The target is a bacterial winged helix-turn-helix transcriptional regulator.

Target sequence: MALRVVFPTKSSGAADRCAREILETVPLVMRVVRAEMRRQGALVVSVPQFRALAFVERHPGVSLAGVAEHLGVTAPTASTIVDRLVRRGLVGRVPDPEERRRVVLSLTPAGGRLFARLRARARRQVATRLEGASAADLRKVTAALAVLDRLFREEARVIG

Starting minibinder sequence: MSEWERELRRILRRMAEVQARLSEVNDKIDERDTPELERRAVELEDEFDDLDVEFWRHIAHEP

Structure prediction before any mutation:
Amino acid sequence: MALRVVFPTKSSGAADRCAREILETVPLVMRVVRAEMRRQGALVVSVPQFRALAFVERHPGVSLAGVAEHLGVTAPTASTIVDRLVRRGLVGRVPDPEERRRVVLSLTPAGGRLFARLRARARRQVATRLEGASAADLRKVTAALAVLDRLFREEARVIG
Amino acid sequence: MSEWERELRRILRRMAEVQARLSEVNDKIDERDTPELERRAVELEDEFDDLDVEFWRHIAHEP
């Protein structure tokens, strides 16, 4: 979902140029990650199950309604998907510490180990593409990513 | 309609087509999962990811 951000037509300087580069480049990297994780995940779970599992991994304590909203499916469909993950031992239902009647979702240790393996495979695919870069270039990339992390993580911290 | 807008519309139409097919496949998987349906879902997700890259590249070069 695109952020509702209004860029002034007169402020097309360095920030606008950088935004164009981000929009063109970041999806290339993410495609490599998603393709490898999907390929490896498909050996273990269905595609809808993988999408739900990945969301729970990133959002420990999410409700079933949150999963349904993220996946763009109905609540009964989300419930079916999550039930399958629970039966497979990859997701657990946990009482909400603030509302004991409410149940939230998290990965089990087995789900965590599965995702650790998937991330390791994806990281190796990205690293393979980076092997052609110099050590100096890798340092530049790492420094640039730290800047992006600060800029975009700040919004999440305000919410949190 | 500019050439840039025509190409954007082409990309968006293809993305919508792939998403519709994926939704159909996912519904069938929810009913009765098979290895062939799983393979098809992976293929469609891969197609959508490629289109997503093309979409953002196109947006980045808006005139």

All structures and effects described here are computed predictions, and none has been tested in an experiment.

## Positions 46, 53 and 61

What do D46->E, V53->W and H61->K do in the binder's second helix? The mutant is predicted to bind more weakly than the starting design. Neither has a reliable placement on the target, so contacts cannot explain the difference.

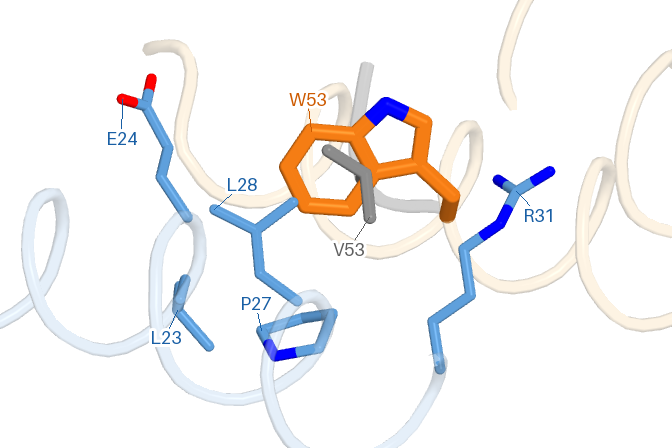
V53->W near target P27, L28 and R31, with the old side chain gray, the new one orange and target residues blue. Only one of the repeated predictions is pictured each time, with dashes for its possible hydrogen bonds; the discussion ignores those that don't recur across predictions.

## A longer acid at 27

What happens with D27->E in the first helix? The modelled interaction gets much stronger. The binder now has a well-defined placement, with E27 lying against target V73 and T77 and hydrogen bonding to T77 and the T74 backbone. The extra methylene probably brings the carboxylate within reach of these partners. This mutant becomes the template, the best design so far and the basis for further mutations.

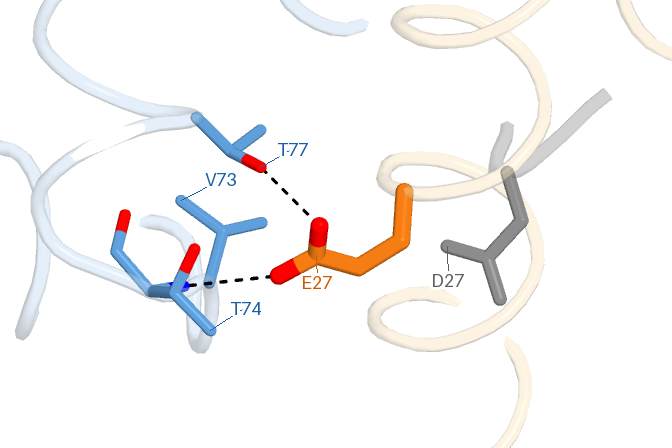
D27->E with target V73, T74 and T77.

## Positions 19, 22 and 53

How does the template respond to Q19->N, L22->H and V53->A? It is predicted to bind far more weakly, with no dependable placement. In the template, Q19 only grazes the target, L22 rests on target R51, and V53 meets target P27, L28 and R31. Reduced nonpolar packing at 22 or 53 is a plausible cause.

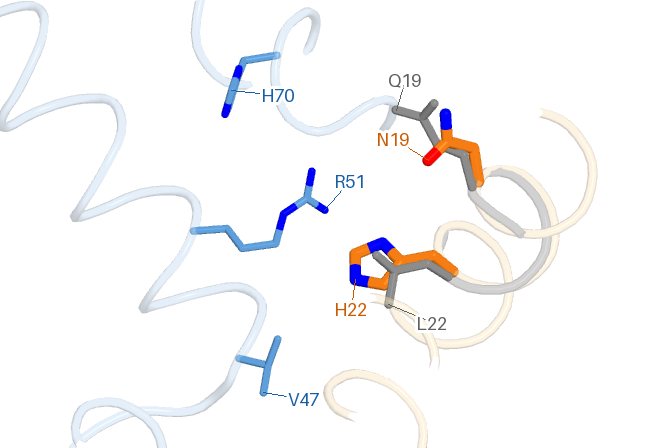
L22->H and Q19->N near target V47, R51 and H70.

## Polar residues of the second helix

What about E45->D, D52->H and H61->F? Together they are computed to be highly unfavorable, and the binding mode becomes uncertain. The template's E45 forms salt bridges with target R38 and R51, D52 pairs with target R34, and H61 hydrogen bonds to target E24. Shortening one acid, replacing another and removing the imidazole could each contribute.

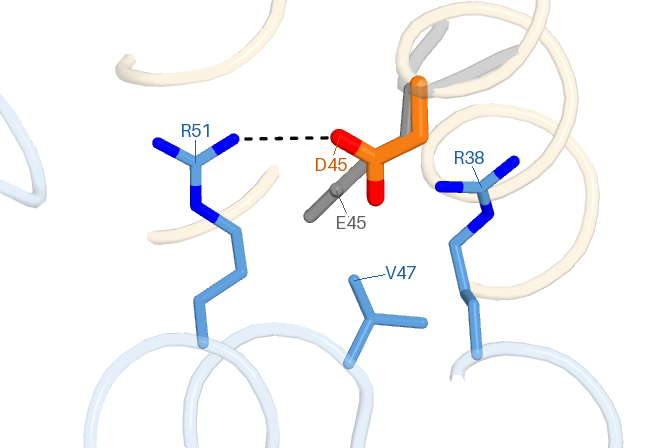
E45->D near target R38, V47 and R51.

## A longer acid at 46

Does D46->E alone matter? Predicted binding is essentially unchanged, and the template stays. D46 has a salt bridge with target R38 and a backbone hydrogen bond to target R31, whereas E46 only brushes R38. Those bonds seem dispensable.

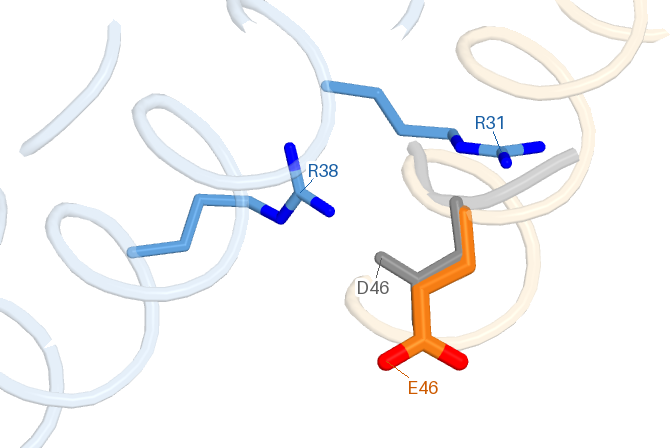
D46->E with target R31 and R38.

## Positions 24, 26 and 46

What if E24->R and N26->Y, in the first helix, accompany D46->E? The modelled interaction becomes much stronger, and all three enter the template. Where N26 touches only target P48, Y26 also covers L71 and V73 and hydrogen bonds to R51, although the binder's E45 loses hold of that arginine. Position 24 has no steady contact either way, and D46->E alone is neutral. The ring's broader packing is thus the likeliest cause, though no mutant isolates it.

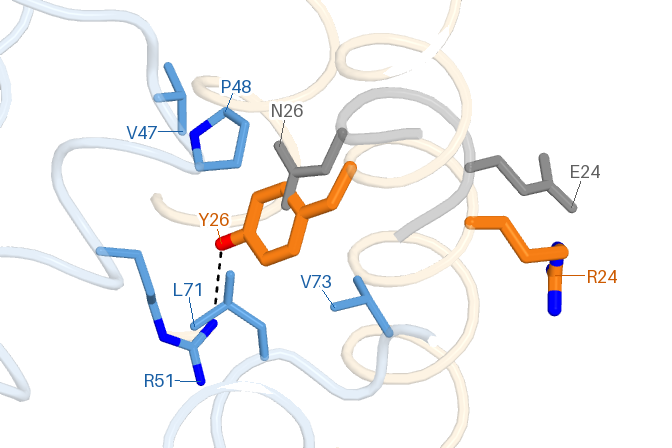
N26->Y and E24->R, with target P48, R51, L71 and V73.

## An acid at 48

What does F48->D do in the second helix? It is computed to be strongly unfavorable. Neither side chain steadily touches the target, yet Y26 loses target V73 and E27 loses target T77. The phenylalanine may support the arrangement of the binder's two helices.

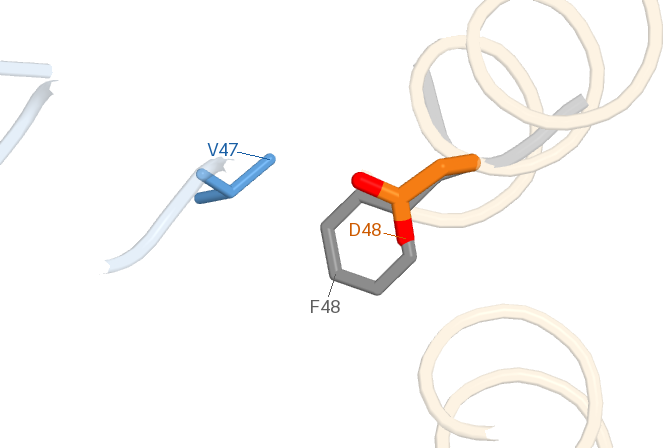
F48->D near target V47, with the old binder laid onto the new pose.

## An amide at 50

How does D50->N fare? The modelled interaction holds about level, and the mutation is not kept. A hydrogen bond to target R31 replaces the salt bridge, suggesting that a neutral polar partner suffices here.

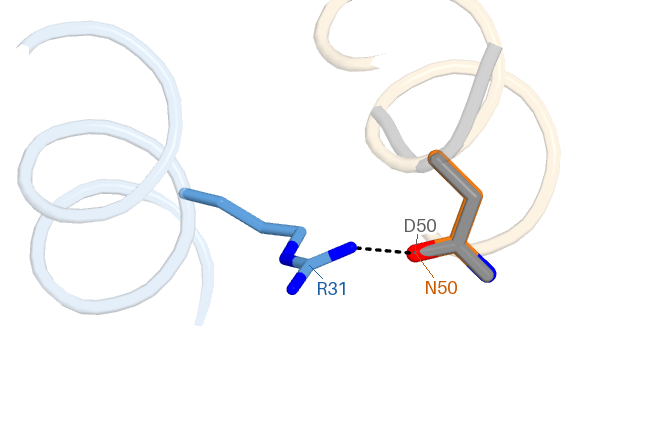
D50->N with target R31.

## Positions 27, 29 and 38

What follows from E27->S, I29->V and E38->R? The mutant is predicted to bind much more weakly. S27 hardly reaches target V73 and T77 and lacks the glutamate's hydrogen bonds. In the second helix, arginine gives up E38's contact with target S46 and its hydrogen bond to the V47 backbone. V29 still meets target P48, so the lost glutamates are the likelier causes.

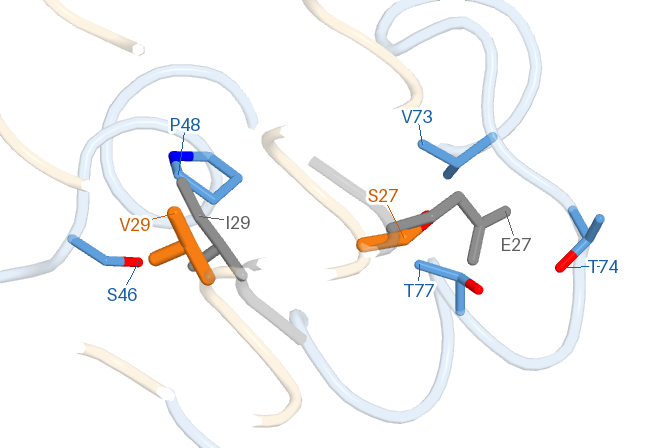
E27->S and I29->V with target P48, V73, T74 and T77.

## Positions 27, 38 and 60

What do E27->D, E38->N and A60->L do together? The modelled interaction gets far weaker, leaving no reliable placement. Both backbone-binding glutamates are shortened, and leucine may crowd the spot where A60 sits against target R20, L23 and E24. The earlier comparison at 27 suggests that restoring aspartate accounts for part of the loss.

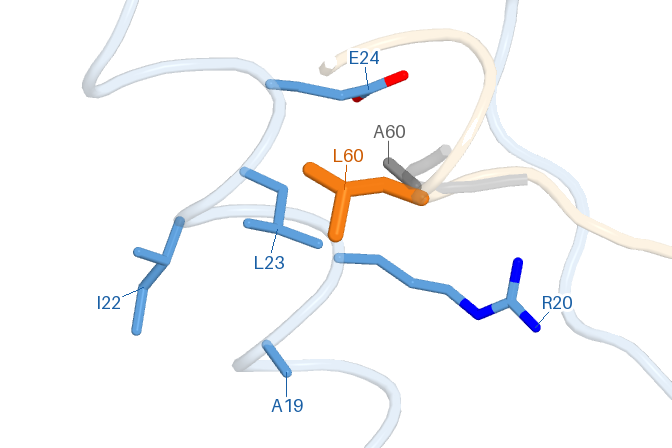
A60->L near target R20, L23 and E24, with the mutant laid onto the template's pose.

## Alanine at 23

What is the effect of S23->A in the first helix? Predicted binding barely moves, so serine stays. Alanine keeps the contact with target G72 but drops the hydrogen bond to the L71 backbone, which apparently adds little.

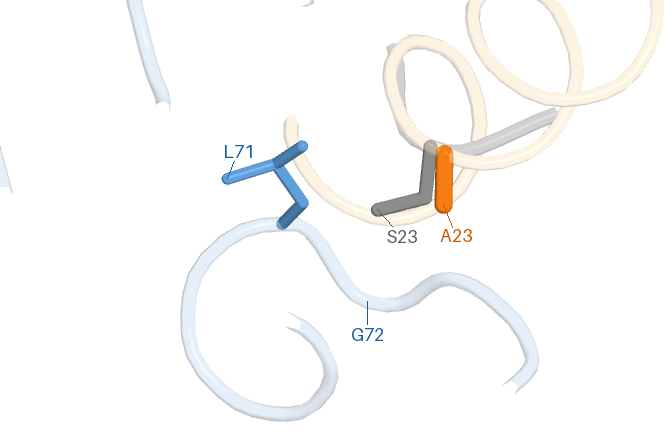
S23->A with target L71 and G72.

## Tryptophan at 49

And D49->W, midway along the second helix? This is computed to be very unfavorable, and the binder's placement becomes uncertain. D49 lies against target R31 and forms salt bridges with R34 and R38. A bulky, neutral indole cannot supply that charge and may fit poorly among the arginines.

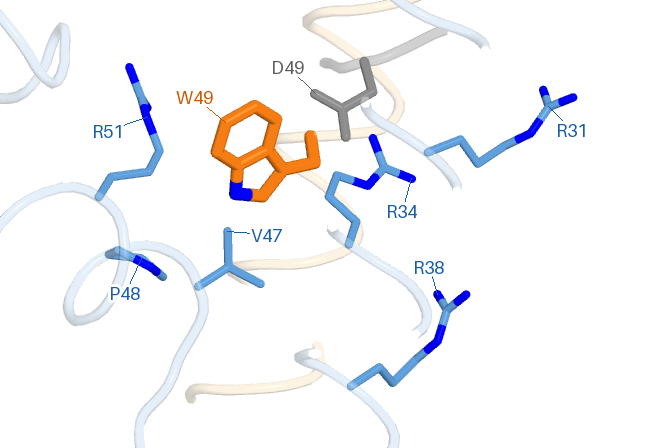
D49->W near target R31, R34 and R38.

## Hydroxyls at 50 and 52

How do D50->S and D52->T affect the template? Much weaker binding is predicted, without a trustworthy placement. The acids they replace pair with target R31 and R34, respectively. Since asparagine is tolerated at 50, the cause may be the lost charge at 52, serine's short reach, or both acids going at once.

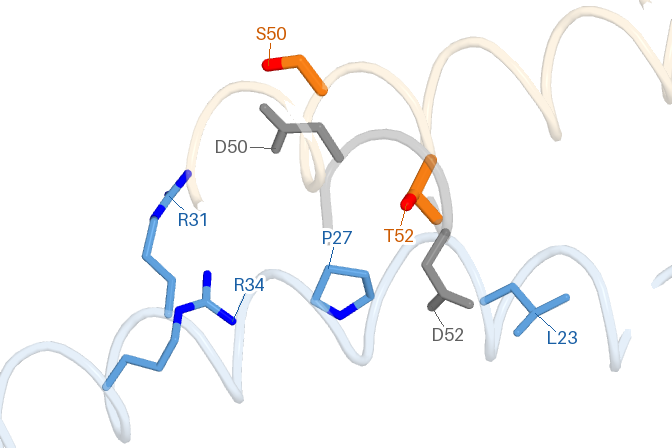
D52->T and D50->S near target R31 and R34.

## Positions 26, 30 and 45

What comes of Y26->V, D30->N and E45->Q? The modelled interaction stays about the same, and the template is retained. V26 keeps target P48 and V73 but loses L71 and the hydrogen bond to R51. N30 trades a salt bridge with target R84 for a hydrogen bond to T77, and Q45 touches target R38 without pairing charges. The binder's L22 gains contact with target R51, so gains and losses may cancel.

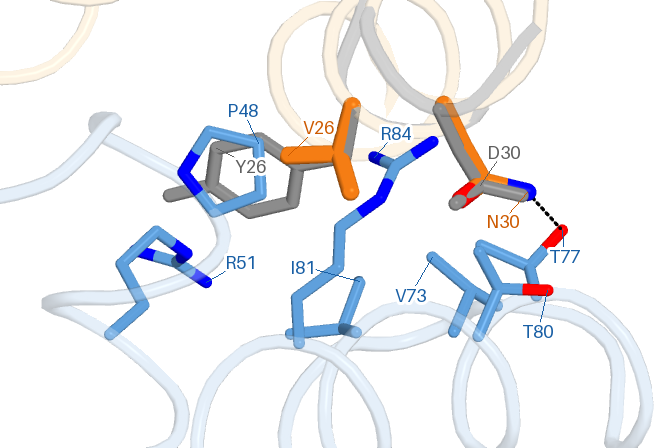
Y26->V and D30->N with target P48, V73, T77 and R84.

## Bases at 27 and 38

What happens with E27->R and E38->K? The pair is computed to be highly unfavorable, with no well-defined binding mode. The template's glutamates hydrogen bond to the target backbone at T74 and V47, presumably as acceptors, a role these basic side chains cannot fill.

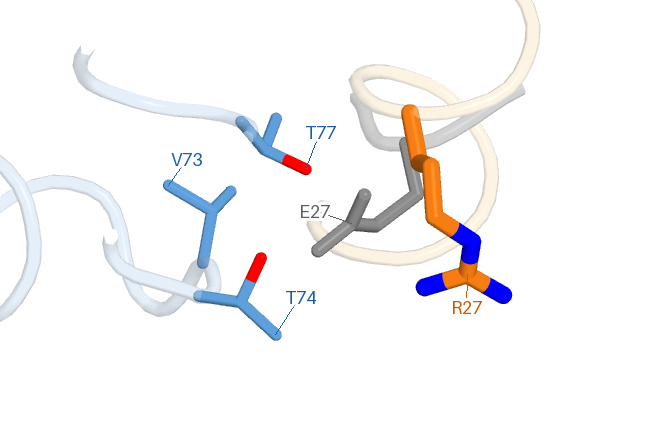
E27->R near target V73, T74 and T77.

## Positions 26 and 38

How do Y26->R and E38->V fare? The mutant is predicted to bind far more weakly and has no reliable placement. Arginine at 26 would put positive charge near target R51 and a nonpolar patch, while valine's side chain cannot hydrogen bond to the target's V47 backbone. Either could be responsible.

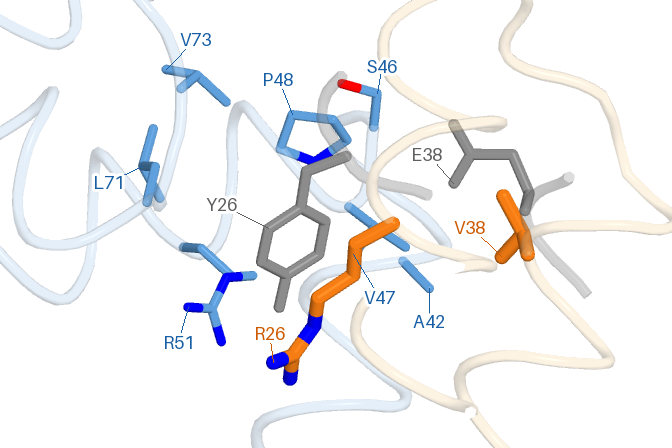
Y26->R and E38->V near target V47, P48, R51 and V73.

## Nonpolar residues at 30 and 42

What do D30->A and V42->I do, one in each helix? The modelled interaction gets stronger, and both join the template. A30 meets target I81, giving up the aspartate's contacts with T77 and T80 and its salt bridge with R84. I42 keeps target R38 and also reaches V47. The added nonpolar packing seems to outweigh these losses and that of E27's hydrogen bond to target T77, though neither mutation is tried alone.

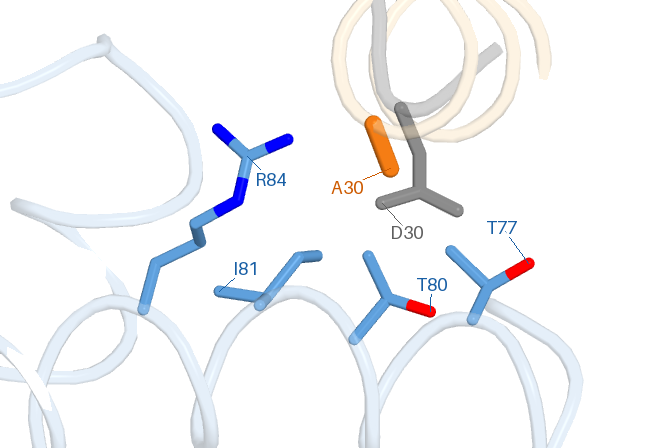
D30->A with target T77, T80, I81 and R84.

## Positions 29 and 45

What results from I29->V and E45->R? The mutant is predicted to bind much more weakly. V29 still touches target P48, but R45 puts positive charge beside target R38 and R51, replacing a salt bridge with likely repulsion. Y26 loses its hydrogen bond to target R51 and I42 its contact with target R38, although E27 regains its bond to target T77.

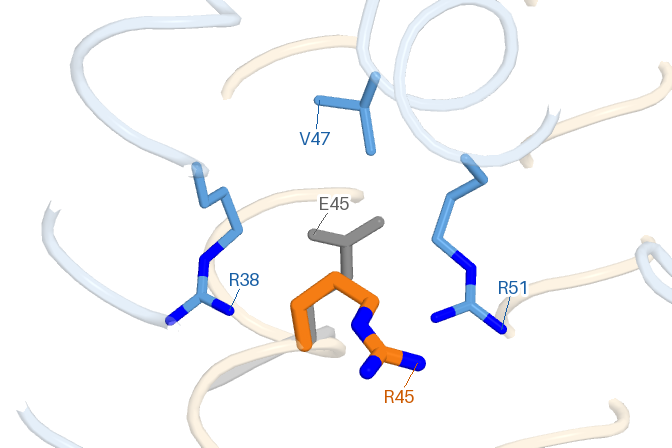
E45->R with target R38, V47 and R51.

## What the predictions favor

Which design comes out best? It carries E24->R, N26->Y, D27->E, D30->A, V42->I and D46->E, has a confidently modelled interface, and is predicted to bind far more tightly than the start.

Final sequence: MSEWERELRRILRRMAEVQARLSRVYEKIAERDTPELERRAIELEEEFDDLDVEFWRHIAHEP

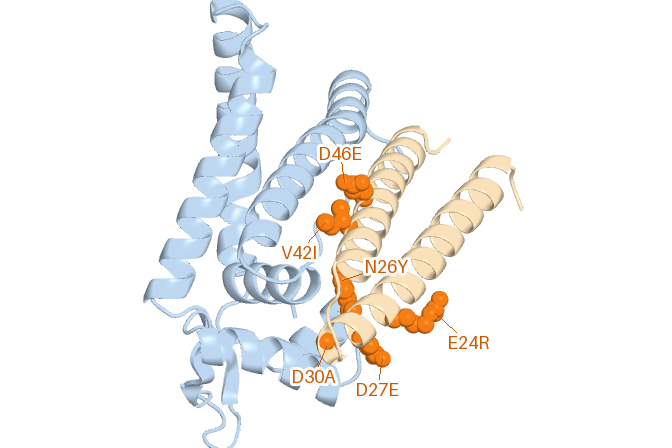
The final complex, with the target pale blue, the binder pale orange and side chains that differ from the start as orange spheres.

What does this target want from a binder? On the first helix, the predictions favor glutamate at 27, long enough to reach the target's T74 backbone. Beside it, they favor tyrosine or possibly valine at 26, against target P48 and V73, and alanine at 30, against target I81.

On the second helix, they favor E38 at the target's V47 backbone, with I42 against the same residue. Acids at 45, 49 and 52 complement target R34 and R38, although amides appear tolerable at 45 and 50. Farther along, V53, W56 and A60 cover the target helix spanning R20 to R31, with H61 bonding to target E24.

The predictions argue against shortening E27, putting bulk at 49, or replacing F48 with an acid, even though it makes no steady target contact. Combined mutants also caution against positive charge at 26, 27, 38 and 45.